The target is the bacterial ribonuclease VapC: MNKAVLDTDTLSAIMRQDTSAVENVRIYLTFHSRLTISIFTRYEILRGLAAKNATSQHAKFNDMCQSLDILPMTDDVIIRAASIYGELHKRGQLIGDADILIAATCLEQGYEIVTNNTSHFVRIEGLTVHNWLTS

The starting nanobody, numbered sequentially along its chain, was: QVQLVESGGGLVQAGGSLRLSCAASGFTVRDDVMHWYRQAPGKEREWVAAISSHGGRTHYADSVKGRFTISRDNAKNTVYLQMNSLKPEDTAVYYCNVLMVSPLLRPTRYWGQGTQVTVSA

Folding the sequences together gives this model.
């Protein structure tokens, strides 16, 4: 398996100790030093914790992030995300901004995507999709 | 206090077989993904095989598929590597390994000391 980015729902499942997700983490880390997320996933988790004043969970999440590779939201990623949006819009197949931003991050770095929302990401050309929540 | 102790290495002629054992203590092999690695002289350590937790799904490097079989005995807390149709290029020190991942996603690798396998032409 090549290097891949985890979407927000996949990381959340790992944090909940989902059996299938954790098993796939162990297999992935056999071949790669660290799990990878987009900086946008870090934002999505942090905003949820902020909304419920989850101070202890916030501290634990920050500790966890020290063990992750976190890919930045560069201008090149934004340009690619806008292009993906335009193409999907023209085809009537639009998906949410979070998914588009994460997919653009993957494509700019040559990473694959890990998601349970496979029907959305298969719409994006050049992106290899994995699902760690199905056995 | 995780410990892994490999045994069963030795000298064997090409085409022969060996069975390696990895006795584990300080954790339960059923609950973890267990691995075999090998390191030939002057080469980087390379992954050989893995056995998943609970269900026992197995994975192999292309170079050993169809010749090597990883298995485990949960009652003995032991992992095995059955090596058949051995080739001179299989000559290496073979290491047992477990990769433990904390809830904070911090991996820790534990290694045994290795067992030498030498395959003569």
């Amino acid at each position: 398996m090549n290097k891949a980015v985890l979407d927000t729902d996949t990381l959340s499942a790992i944090m909940r100790q989902d059996t299938s997700a954790v098993e796939n983490v162990r297999i992935y880390l056999t071949f790669h030093s660290r799990l990878t997320i987009s900086i946008f996933t870090r934002y999505e988790i942090l905003r949820g914790l902020a909304a419920k004043n989850a101070t202890s969970q916030h501290a634990k999440f920050n500790d966890m992030c020290q063990s992750l590779d976190i890919l930045p939201m560069t201008d090149d990623v934004i340009i690619r995300a806008a292009s993906i949006y335009g193409e999907l819009h023209k085809r009537g197949q639009l998906i949410g901004d979070a998914d588009i931003l994460i997919a653009a991050t993957c494509l700019e770095q040559g990473y694959e995507i890990v998601t349970n929302n496979t029907s959305h990401f298969v719409r994006i050309e050049g992106l290899t999709v994995h699902n760690w929540l199905t056995s | 206090q995780v410990q892994l102790v490999e045994s069963g290495g030795g000298l064997v002629q090409a085409g022969g077989s060996l069975r390696l054992s990895c006795a584990a203590s300080g954790f339960t092999v059923r609950d973890d993904v267990m691995h075999w690695y090998r390191q030939a002289p002057g080469k980087e350590r390379e992954w050989v095989a893995a056995i998943s937790s609970h269900g026992g799904r197995t994975h192999y490097a292309d170079s050993v598929k169809g010749r090597f079989t990883i298995s485990r005995d949960n009652a003995k807390n032991t992992v095995y590597l059955q090596m058949n149709s051995l080739k001179p290029e299989d000559t290496a020190v073979y290491y047992c390994n477990v990769l433990m991942v904390s809830p904070l996603l911090r991996p820790t690798r534990y290694w045994g000391q290795g067992t030498q396998v030498t395959v003569s032409a």

All structures and binding effects here come from computation rather than experiment.

The first mutant combined S52A and S53G in the nanobody's CDR2 loop. S52 had only grazed the target's E23, while S53 had hydrogen-bonded to it through both backbone and side chain. Predicted affinity was higher, and this became the best design so far. A52 packed against target residues E23 and I27, G53 kept the backbone bond, and the binder's D32 gained a salt bridge to the target's R26. Smaller side chains may have let the loop settle against this helix, though the two mutations were not separated here.

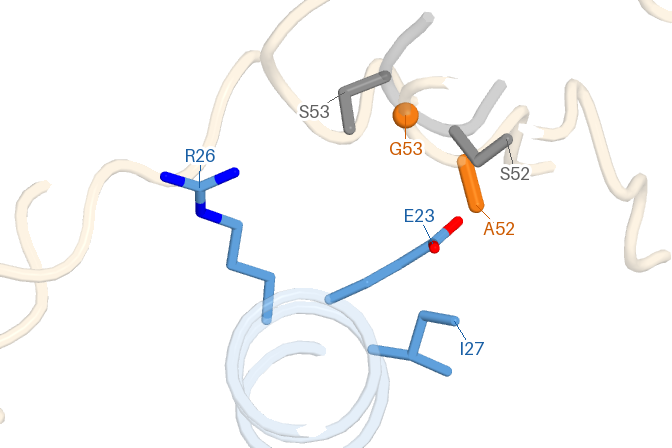
S52A and S53G near E23, R26 and I27, with old side chains in gray, new ones in orange and target residues in blue. Each close-up shows one of several predicted models, with close polar atoms joined by dashes; the discussion ignores those that don't recur across predictions.

Next came P107S in CDR3, replacing a proline that brushed the target's S33. Predicted affinity was about the same, so the proline stayed. The serine found no steady partner. The binder's P103 picked up the target's Q17, while its neighbors L104, L105 and R106 each gave up a contact, suggesting a rearrangement with little net effect.

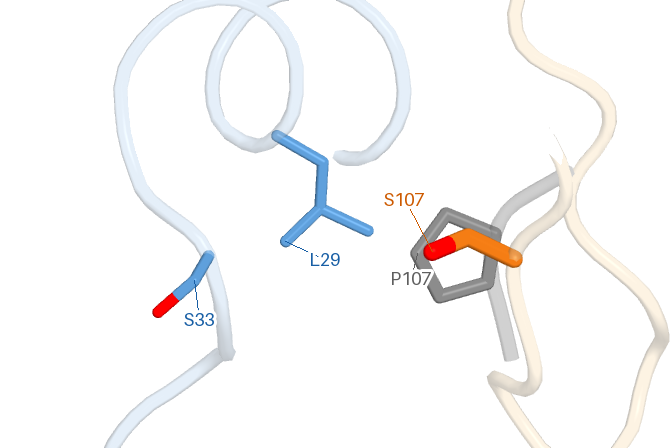
P107S beside target residues L29 and S33.

D32W, G53N, H54Y and L104W were made together. On the target, D32 had paired with R26, G53 had bonded to E23, H54 had lightly touched E23, and L104 had rested against D63 and M64. Predicted affinity was far lower. No reliable binding pose emerged, so the new contacts are unknown. Every replacement added bulk, making crowding plausible, but no single mutation can be blamed.

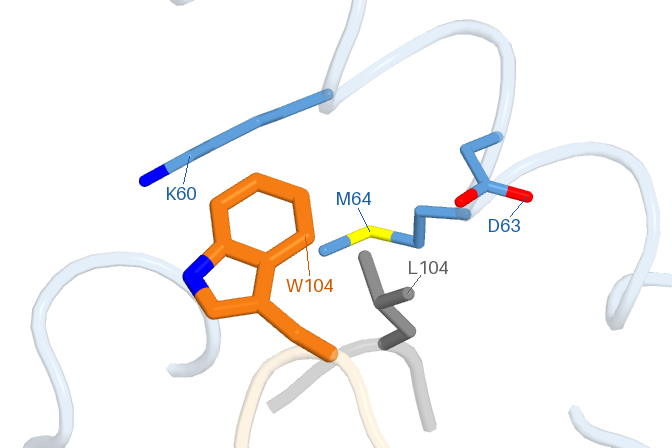
L104W laid onto the earlier design's pose, with target residues K60, D63 and M64.

Another mutant paired V33A in CDR1 with G53K. V33 had packed against the target's R26 and I27, close to the G53 backbone bond with E23. This gave much lower predicted affinity, and again the complex could not be placed with confidence. Alanine may have left a gap, or lysine may not have fitted where glycine had.

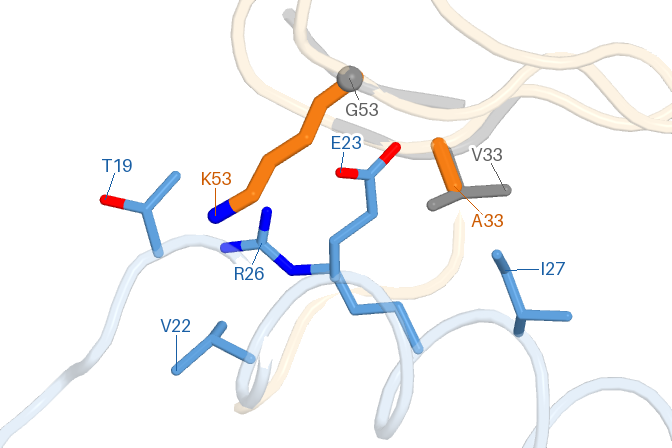
V33A and G53K overlaid on the earlier pose, near target residues E23, R26 and I27.

G55S changed a CDR2 glycine that had no steady contact with VapC. Predicted affinity rose, and the mutation was carried forward. S55 hydrogen-bonded to the target's E23 through both backbone and side chain. Next door, the binder's H54 gained its own backbone bond to E23 and packed against the target's T19. A glutamate can accept several hydrogen bonds, and the small hydroxyl probably helped arrange a cradle of donors around it.

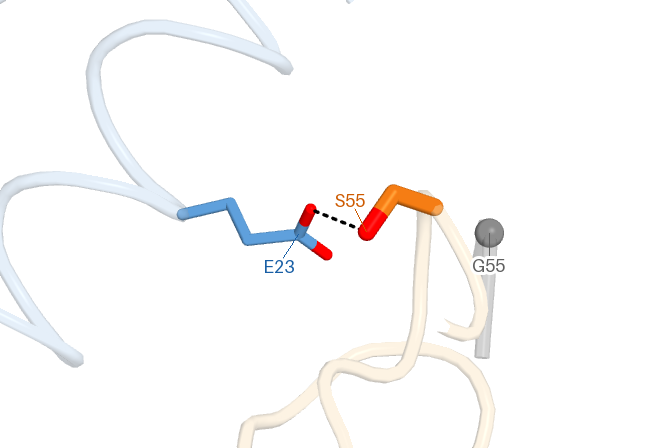
G55S next to the target's E23.

S55K and L105F then replaced that E23-bonding serine and a CDR3 leucine nestled among the target's I14, L35 and M64. Predicted affinity fell sharply. K55 merely skimmed the target's S135, and both it and H54 lost their hydrogen bonds to E23. F105 kept I14 and M64 but exchanged L35 for V25. The broken cradle is a likely cause, although the larger ring may also have fitted poorly. Putting a positive charge near a glutamate did not guarantee a salt bridge.

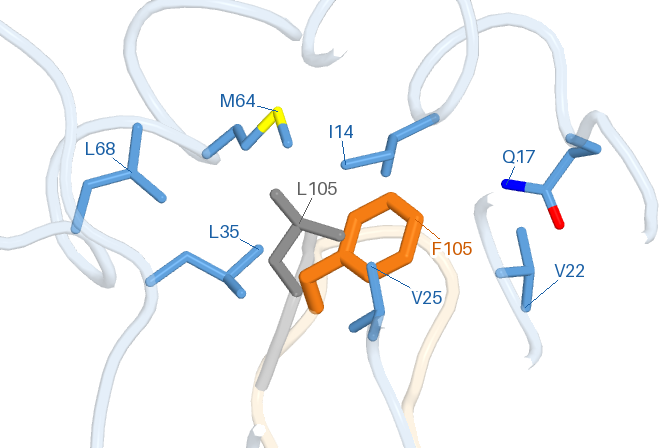
L105F among target residues including I14, V25, L35 and M64.

R106L swapped out a CDR3 arginine that formed a salt bridge with the target's D63 and hydrogen-bonded to the D63 backbone and to S67. The mutant had lower predicted affinity. Leucine simply leaned on S67, and the binder's L104 lost the target's M64. A hydrocarbon side chain cannot replace those polar bonds, and a new salt bridge from the binder's R57 to E23 apparently did not compensate.

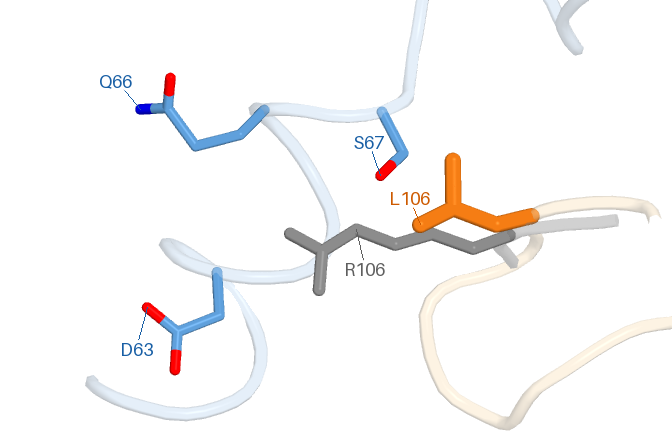
R106L with target residues D63, Q66 and S67.

The following mutant carried V33A, S55A, P103I and R106T. On the target side, V33 had covered R26 and I27, S55 had bonded to E23, P103 had grazed M64, and R106 had held D63 and S67. Affinity was predicted to be far lower. A33 kept only R26, A55 let go of E23, I103 reached the target's K60, and T106 bonded only to S67. The binder's D32, A52 and G53 also lost contacts. Weakening several anchors at once probably explains the drop.

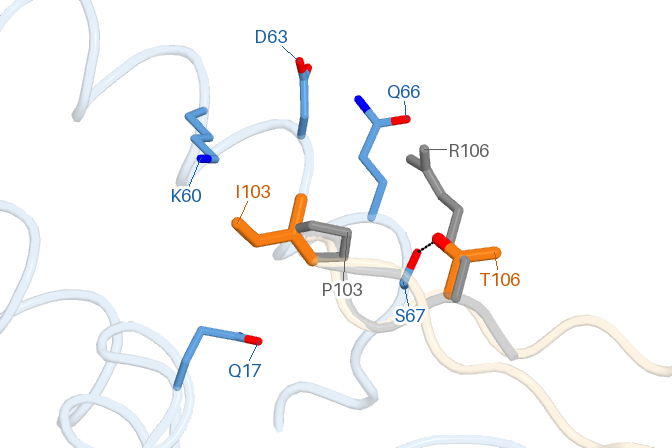
R106T and P103I near target residues Q17, K60, D63 and S67.

A52S restored the original serine in place of an alanine that lay against the target's E23. Predicted affinity went down. S52 packed against both E23 and I27, while the binder's V33 lost its contact with I27. These shifts do not clearly explain the result, but the reversal suggests that alanine itself was useful, perhaps because a hydroxyl is costly to bury without a bonding partner.

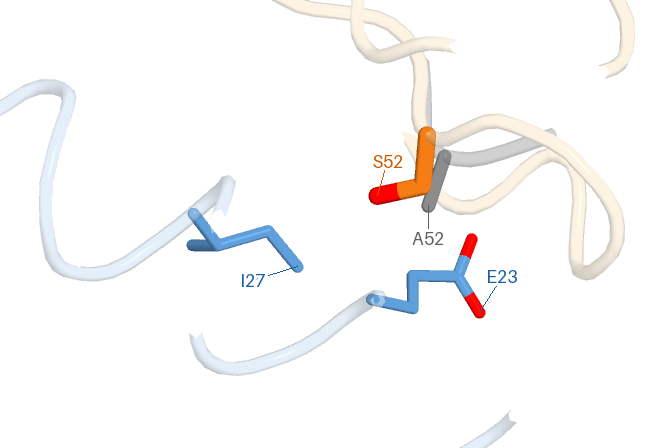
A52S beside target residues E23 and I27.

With L105K, lysine took the place of the leucine seated against the target's I14, L35 and M64. The result was much lower predicted affinity, with no dependable pose. Those neighbors are all hydrophobic, so a charged amine would probably have to shed its water and get little in return.

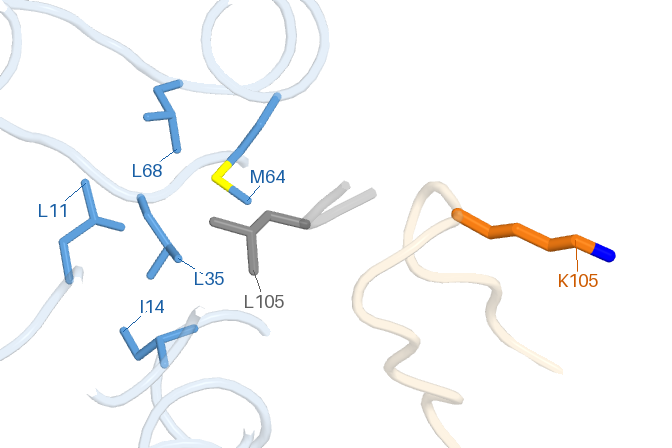
L105K placed on the earlier pose, among target residues L11, I14, L35, M64 and L68.

D32S removed the CDR1 aspartate that formed a salt bridge with the target's R26. Predicted affinity hardly moved, and the best design so far was retained. S32 made only glancing contact with R26. Elsewhere, the binder's H59 met the target's I27, and G53 lost its bond to E23. The salt bridge seems to have been worth little, as is common where water competes for both charges.

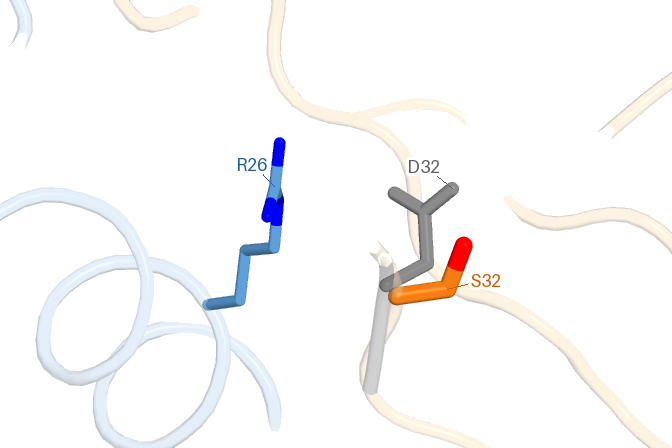
D32S next to the target's R26.

In CDR2, R57G removed a side chain that hydrogen-bonded to the backbone of the target's last residue, S135. Predicted affinity was lower. Glycine made no lasting contact, so the cost may reflect the missing bond, a floppier loop, or both.

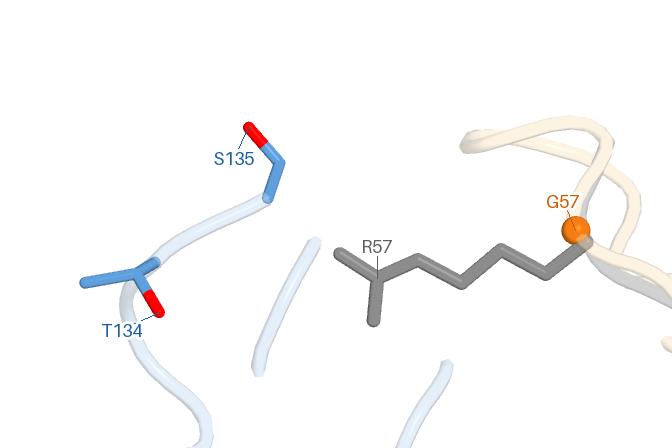
R57G near target residues T134 and S135.

D32S returned alongside S55Y, altering the salt bridge partner of the target's R26 and a hydrogen bond partner of its E23. Predicted affinity dropped steeply. S32 again only brushed R26, Y55 lay against the target's S135 instead of bonding to E23, and G53 lost its E23 bond. Since D32S alone had been neutral, tyrosine was the likelier cause. Its hydroxyl probably sits too far from the backbone to stand in for serine's.

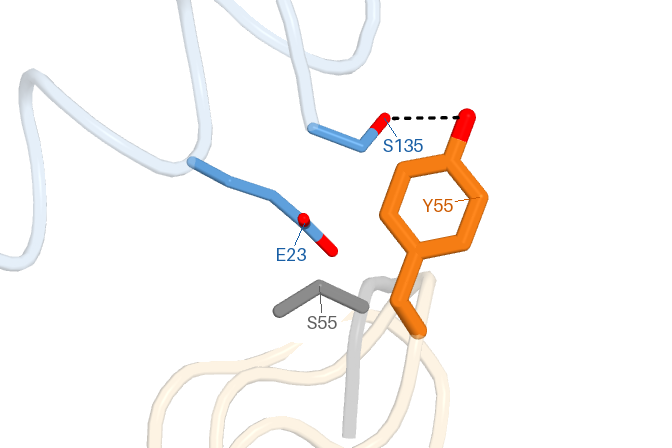
S55Y with target residues E23 and S135.

V29I, D32Y, S102T and R109N came as a set. The binder's V29 and S102 had no steady contacts, D32 paired with the target's R26, and R109 bonded to the target backbone at L29 and T30. Predicted affinity was essentially unchanged, and the set was not kept. Y32 packed against R26, while the other new residues made no lasting contact. R109's bonds thus looked dispensable, unless another mutation offset their loss.

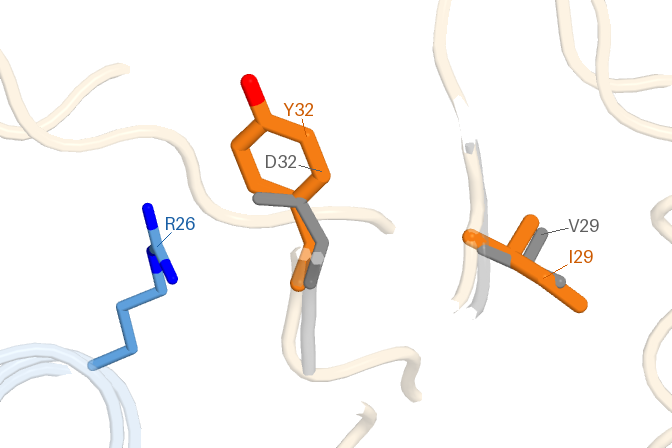
D32Y and V29I with the target's R26.

H54Y was then tried alone, at a histidine that packed against the target's T19 and E23 and gave E23 a backbone hydrogen bond. Predicted affinity stayed level, so histidine remained. Tyrosine reproduced all those contacts, consistent with a position that works largely through its backbone.

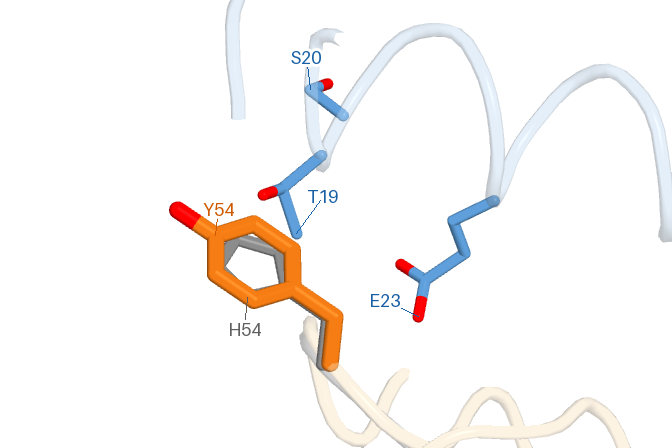
H54Y beside target residues T19, S20 and E23.

Another mutant combined D32Y, H54R, P103I and R109S. On the target, D32 had paired with R26, H54 had contacted T19 and E23, P103 had brushed M64, and R109 had bonded to the backbone of L29 and T30. Predicted affinity was higher, and all four mutations were kept. Y32 packed against R26, R54 retained just the backbone bond to E23, I103 grazed Q17 and M64, and S109 had no steady partner. The binder's H59 gained the target's I27, while G53 lost its E23 bond. Tyrosine can lie favorably against arginine, but D32Y had also appeared in a neutral set, and the contacts do not reveal what produced the gain.

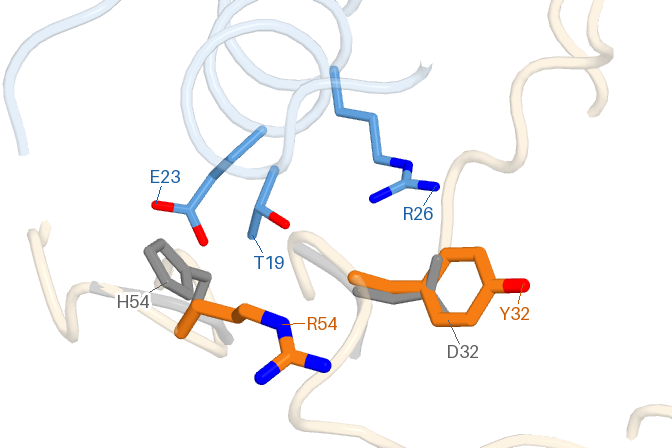
H54R and D32Y near target residues T19, E23 and R26.

That mutant was the best design overall, with a confidently modelled interface and far higher predicted affinity than the start. It carried D32Y, S52A, S53G, H54R, G55S, P103I and R109S: QVQLVESGGGLVQAGGSLRLSCAASGFTVRDYVMHWYRQAPGKEREWVAAIAGRSGRTHYADSVKGRFTISRDNAKNTVYLQMNSLKPEDTAVYYCNVLMVSILLRPTSYWGQGTQVTVSA

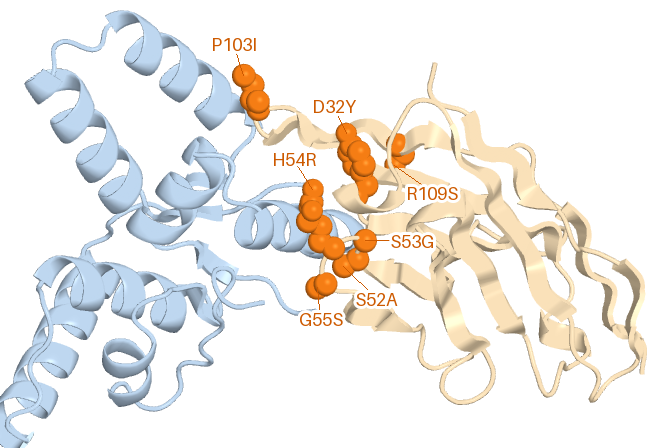
The final complex, with VapC in pale blue, the nanobody in pale orange and side chains that differ from the start as orange spheres.

Taken together, the predictions favored a compact CDR2 that surrounds the target's E23 with hydrogen bond donors. That meant alanine at binder position 52, glycine at 53, a backbone bond from 54, serine at 55, and arginine at 57, which ended up pairing with E23 and bonding to the target's N24. In CDR3, they favored leucine at 105 for the target's hydrophobic I14, L35 and M64, and arginine at 106 for its D63 and S67.

Supporting contacts came from the binder's V33 and L104, which were only changed alongside other residues, and from its untested D31, H35, W47, H59, L99 and V101. Binder positions 32, 54 and 109 tolerated quite different side chains. The changes to avoid, by these predictions, were a charge at 105, a bulky residue at 55, a return to serine at 52, and the loss of arginine at 57 or 106.